Designing a minibinder against a DUF4325 domain-containing protein

The starting design is a helical minibinder of 71 residues that rests mainly by its first helix on the target, a DUF4325 domain-containing protein from Sphingobacteriaceae. Nothing here is measured in an experiment: structures and binding effects alike are computational predictions.

Target sequence: MLINNDFEMKINVIDILKSPNASLHDDGLMIYEEVKKQFKSAEPNDIEIDFSAIKRCSTLFLNASFGKLLAEYGEETVRKYIHPIGYNQILTFMDKYNDMWDNVINRDNYQAYREEAFA

Starting design: PITFSDIDPLVLDRYLDGGIEAAADRGIEDPNELVDFVARFILIRLGRLSQENIDSIARELYEYLGYPPPQ

Folding the sequences together gives this model.
């Protein structure tokens, strides 16, 4: 028996948050925890995180959701398997999303450089 | 008094985002305190800080953040 990948591998943000506003840290954690439940690193699969019906998304939300996923699974895994979709109606979503990615990557590089400078 | 509809959408988005993050950085968790902080954050940056405007923006913030309004 085969489980439909699209049916099992899609997270509707509005259904998780019960609110059109993805604004708070705890909102981000709810999405992070839901992705962890569905993502099986031993059998990796695509997960679509669908922002349809969401009106607003904050930087704090993105750091607590995708930022934690990046810290836990790494850049390659998140880029390959975890996909935000349905966000065209959210003002400045991609700007905030890209800033979150850059901050996580650059902070790792800056931290490594600083440790070498003090060694 | 000022409401969300009186504010340029991009400016409002930027100030809401900044205010929410600044409140989180300060460890503000109480809904009433969070709303008051963010309302003041926005109005200071607009140059429109007044108690009338704080009350107006706060009413919209409760709904926008998903909190019940105070009684």
């Amino acid at each position: 028996m085969l489980i439909n990948n699209d049916f099992e591998m899609k997270i509707n943000v509005i259904d998780i948050l019960k609110s059109p506003n993805a604004s708070l840290h705890d909102d981000g954690l709810m999405i992070y925890e839901e992705v962890k439940k569905q993502f099986k690193s031993a059998e990796p699969n695509d997960i679509e995180i669908d922002f349809s019906a969401i009106k607003r998304c904050s930087t704090l939300f993105l750091n607590a959701s995708f930022g934690k996923l990046l810290a836990e699974y790494g850049e390659e895994t998140v880029r390959k398997y975890i996909h935000p979709i349905g966000y065209n109606q959210i003002l400045t979503f991609m700007d905030k999303y890209n800033d979150m990615w850059d901050n996580v990557i650059n902070r790792d590089n800056y931290q490594a450089y600083r440790e070498e400078a003090f060694a | 008094p000022i409401t969300f509809s009186d504010i340029d959408p991009l400016v409002l988005d930027r100030y809401l985002d900044g205010g929410i993050e600044a409140a989180a950085d300060r460890g503000i968790e109480d809904p009433n305190e969070l709303v008051d902080f963010v309302a003041r954050f926005i109005l200071i940056r607009l140059g429109r800080l007044s108690q009338e405007n704080i009350d107006s923006i706060a009413r919209e913030l409760y709904e926008y953040l998903g909190y019940p309004p105070p009684q």

In the binder's first helix, D13 makes a hydrogen bond to target T92 and a salt bridge with K96. Binder D17 hydrogen-bonds to the backbone and side chain of target T59 and lies against K96. Along the same helix, L10 touches target L91, L16 meets target R56, and I20 and A24 share target L60. Further on, Y64 in the third helix contacts target N21 and R56, and the binder's loop residue Y67 rests on target L24. All mutations are in the binder.

What happens when D13Y and D17Q are made together? Predicted affinity is far lower than for the starting design, and the binder can no longer be placed reliably. Both acids facing target T59, T92 and K96 become longer, neutral residues, which probably disrupts that polar network, though this step cannot divide the effect between them.

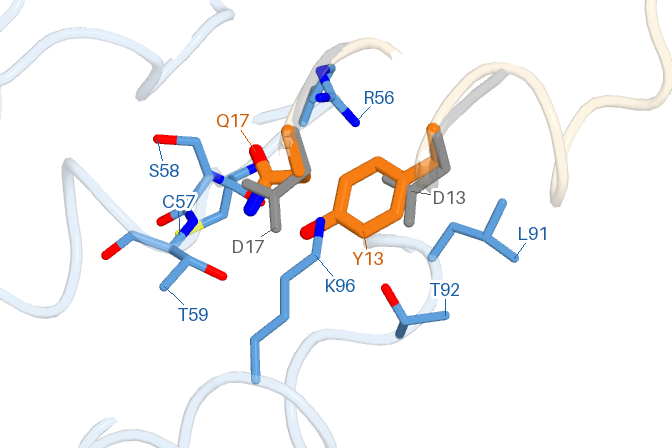
D13Y and D17Q laid onto the earlier pose near target T59, T92 and K96, with old side chains gray, new ones orange and target residues blue. Throughout, dashed lines are the polar contacts of just the one model drawn; the text follows the consensus of the predictions, so the two can differ.

How does Y64D, in the third helix, fare? It is predicted to bind far better and is carried forward. Tyrosine lies against target N21 and R56, with a backbone hydrogen bond to N21. Aspartate keeps that bond and adds a side-chain hydrogen bond to N21 and a salt bridge with R56, so a small acid appears to suit this polar, positively charged patch. Binder D17 also gains contact with target S58.

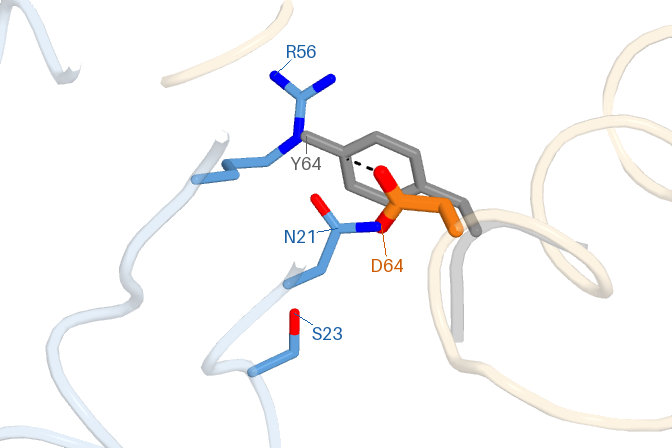
Y64D beside target N21, S23 and R56.

What does D13N do? Predicted affinity is lower than for the best design so far. Asparagine hydrogen-bonds to target T92 and K96, and both it and binder L10 touch target L91, but the salt bridge with K96 is gone. Since the two side chains are similar in size, the missing charge is the likely cause.

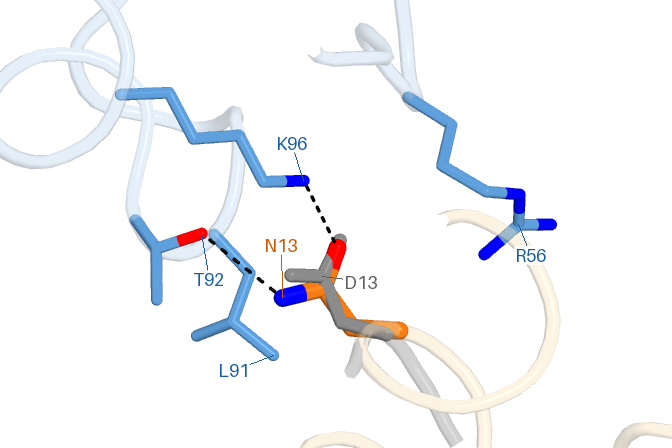
D13N with target L91, T92 and K96.

What about D13S combined with L16K? The calculation strongly disfavors the pair and yields no trustworthy binding arrangement. Serine cannot reproduce the salt bridge with target K96, and lysine brings a positive charge where leucine lay against target R56, itself positive. Either or both could be responsible.

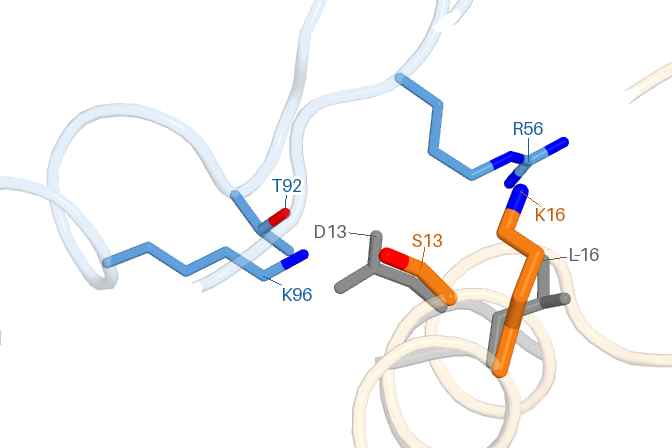
D13S and L16K laid onto the earlier pose near target R56, T92 and K96.

What is the effect of L12D in the first helix? This variant is predicted to bind far worse. Leucine has no consistent contact with the target, whereas aspartate forms a salt bridge with target R56, so the contacts do not explain the result. The leucine may support the binder's own fold.

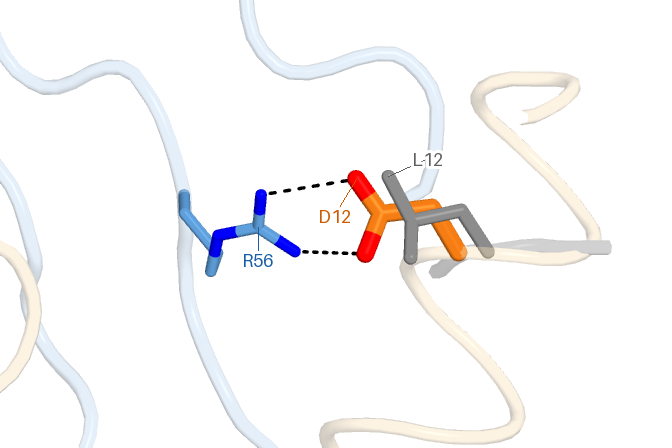
L12D beside target R56.

How does the design respond to L34V in the second helix? Predicted affinity is essentially unchanged, and L34 stays. Leucine only grazes target L24 and the shorter valine makes no lasting contact, suggesting that this touch contributes little.

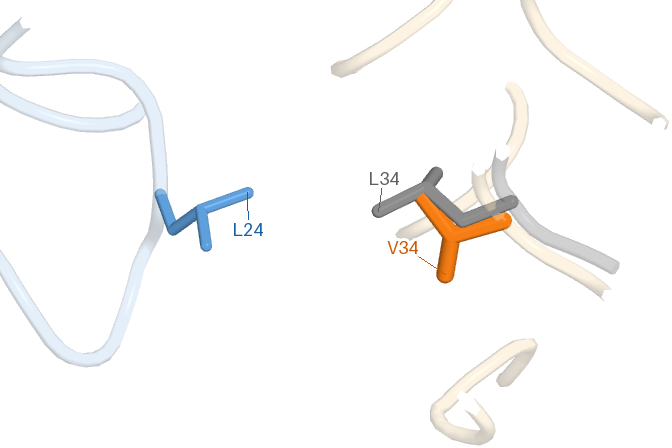
L34V near target L24.

What follows from D17N? It gives a poorer predicted binder. Asparagine keeps the hydrogen bonds to target T59 and the contact with K96, but loses S58. New contacts from binder L10 to target L91 and from binder E21 to target T59 do not compensate. A charged carboxylate may be the better hydrogen-bond acceptor here, especially beside the positive K96.

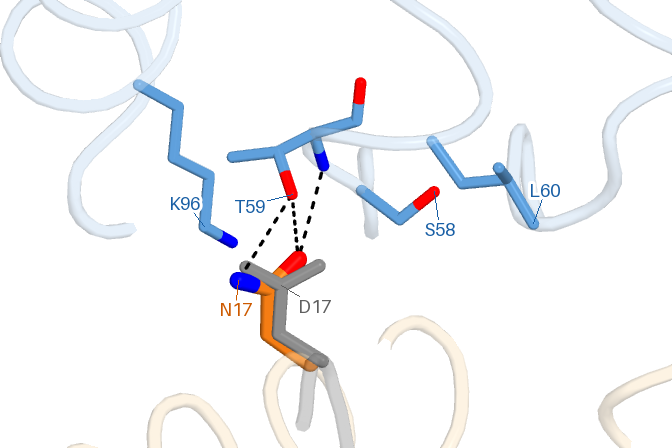
D17N with target S58, T59 and K96.

And E21M, one helical turn further along? The calculation favors it, and it joins Y64D in the best design so far. Glutamate has no stable partner on the target, while methionine settles against target T59 and L60. Its flexible, nonpolar chain probably extends the hydrophobic contact there. Binder L10 and D13 also pick up contact with target L91.

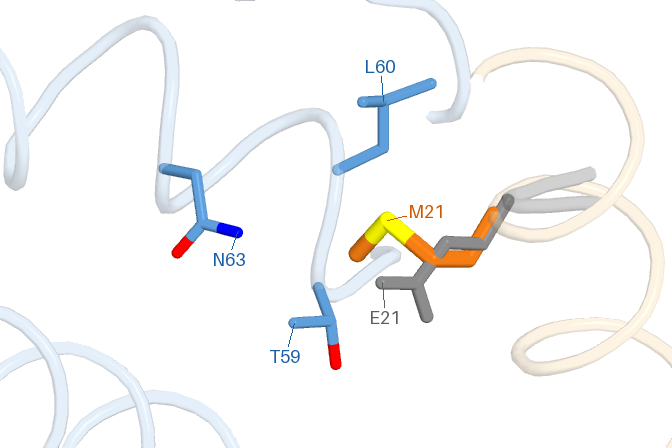
E21M beside target T59, L60 and N63.

What happens with D17E? Predicted affinity is much lower, and the binder's position becomes uncertain. Glutamate keeps the charge but adds a methylene group. Aspartate's fit against target S58 and T59 therefore seems to depend on reach as well as charge.

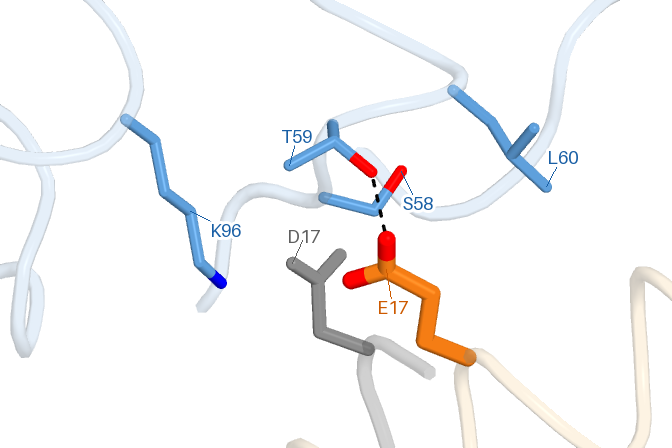
D17E with target S58, T59 and K96.

How does D13I compare with the best design so far? It is a far poorer predicted binder, with no dependable model of the complex. Aspartate touches target L91 while bonding to T92 and K96. Isoleucine might suit the leucine, but its side chain can supply neither polar interaction.

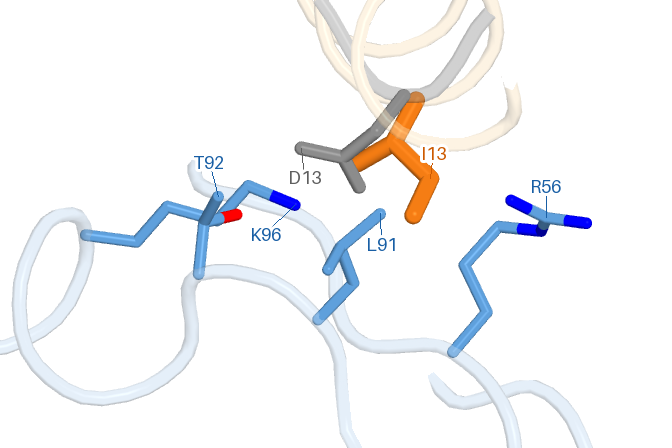
D13I laid onto the earlier pose near target L91, T92 and K96.

What does D13Y do on its own? It is strongly disfavored by the calculation, which leaves the binder's placement unresolved. Tyrosine can form hydrogen bonds, but it is bulky and neutral, and probably cannot stand in for aspartate between target T92 and K96.

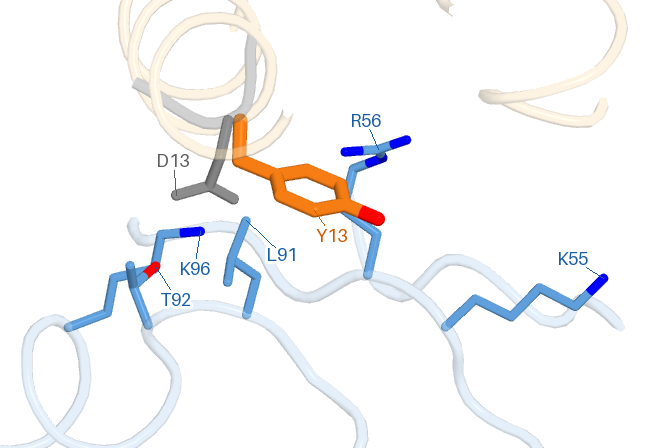
D13Y laid onto the earlier pose near target R56, L91, T92 and K96.

What about the same residue at the neighboring acid, D17Y? The design is predicted to bind much worse, and no convincing complex emerges. Aspartate sits close enough to bond to the backbone of target T59, a space that an aromatic ring would probably crowd.

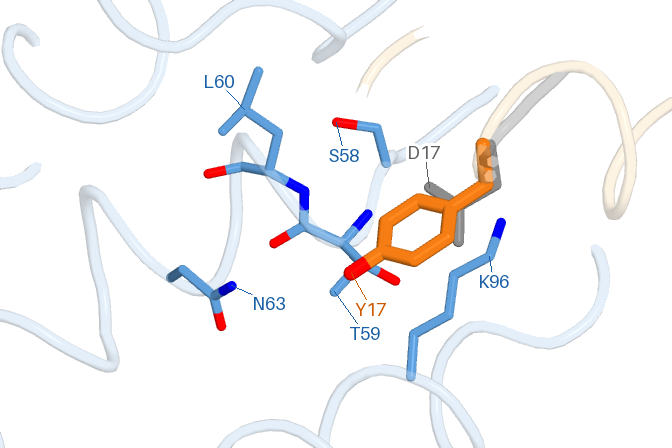
D17Y laid onto the earlier pose near target S58, T59, L60 and K96.

What comes of L10E together with Y67F? Predicted binding stays about level, and neither mutation is kept. Glutamate touches target L91 as leucine does, and phenylalanine takes over tyrosine's place on target L24. Unless opposing effects cancel, neither the leucine nor the tyrosine hydroxyl matters much.

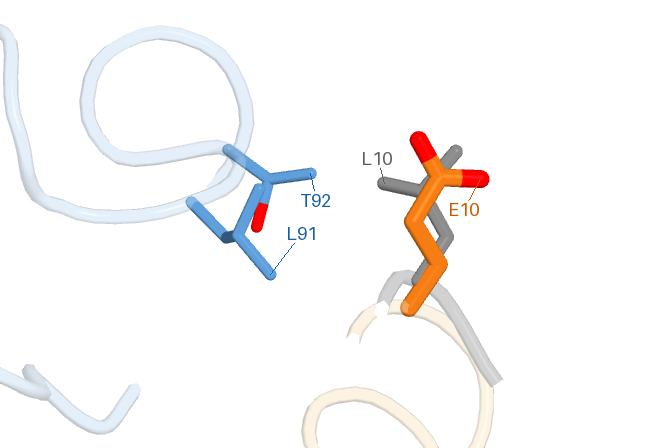
L10E beside target L91 and T92.

How do I20L and A24H fare as a pair? Predicted affinity is higher, and both are carried forward. Before this step, both first-helix positions contact target L60. Afterward, binder L20 lies against target S23, while binder H24 retains target L60 and also reaches H25. Covering more of the surface may explain the gain, though neither mutation can be credited alone.

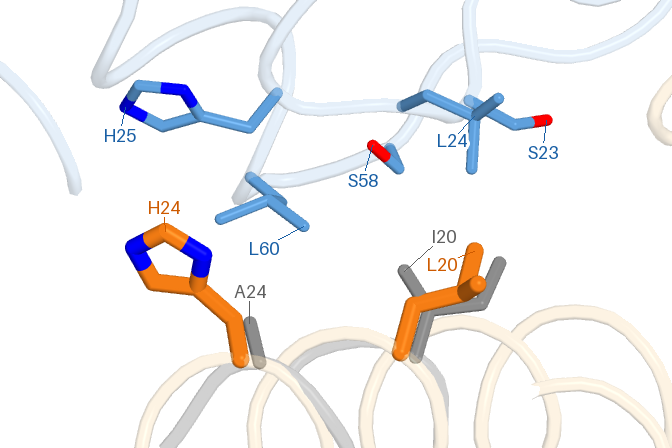
I20L and A24H with target S23, H25 and L60.

What does D17V do to this design? It makes a much poorer predicted binder whose position on the target is unclear. Valine is compact, but its nonpolar side chain cannot accept aspartate's hydrogen bonds from target T59, so small size alone appears insufficient.

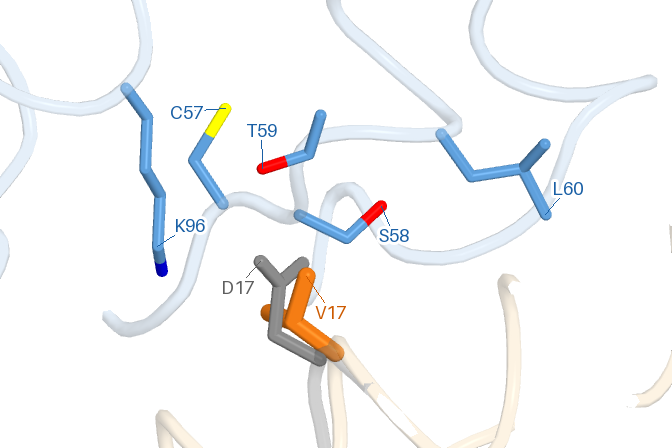
D17V laid onto the earlier pose near target S58, T59 and K96.

What is the result of D64W? Predicted affinity is far lower. Tryptophan lies against target R56 but gives up the salt bridge and the hydrogen bonds to target N21, and binder L16 loses its contact with R56. As with tyrosine, a ring seems a poor substitute for an acid here.

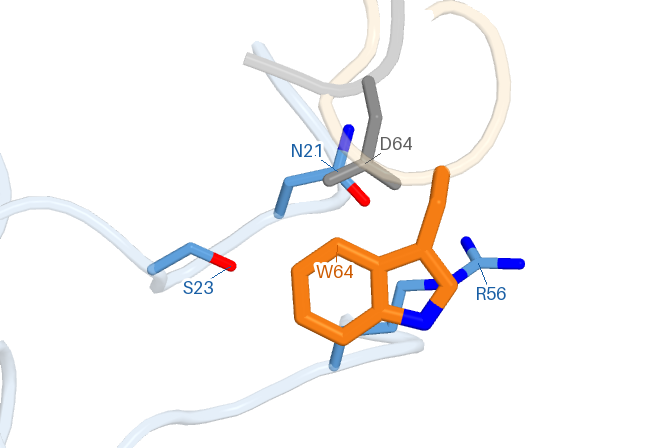
D64W beside target N21, S23 and R56.

The best design overall carries I20L, E21M, A24H and Y64D. It is predicted to bind far better than the start, with a confidently modelled interface.

Final design: PITFSDIDPLVLDRYLDGGLMAAHDRGIEDPNELVDFVARFILIRLGRLSQENIDSIARELYEDLGYPPPQ

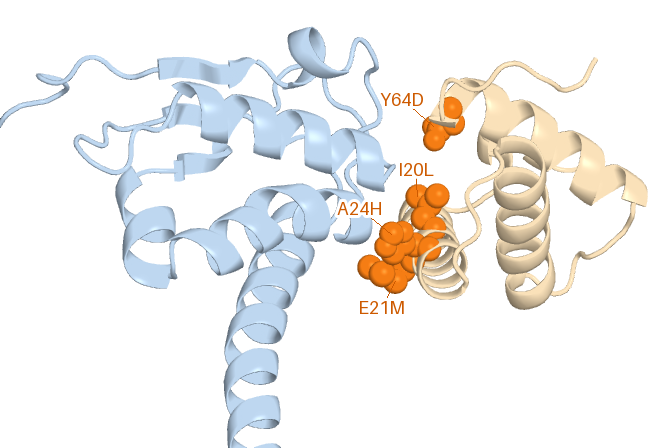
The final complex, with the target pale blue, the binder pale orange and the side chains that differ from the start as orange spheres.

What does this target want from a binder? The predictions favor aspartate at three binder positions: 13 for target T92 and K96, 17 for target S58, T59 and K96, and 64 for target N21 and R56. Around these, they favor methionine at 21 against target T59 and L60, and the pairing of leucine at 20 with histidine at 24 across target S23, H25 and L60. Binder L16 rests on target R56, and binder L65 and Y67 cover target L24. Positions 10, 34 and 67 appear tolerant of the mutations tried.

The predictions argue against an acid at binder position 12, an aromatic ring at 64, and every replacement tried for D13 or D17. Even asparagine is disfavored at both, as is glutamate at 17, where charge and length both seem to matter.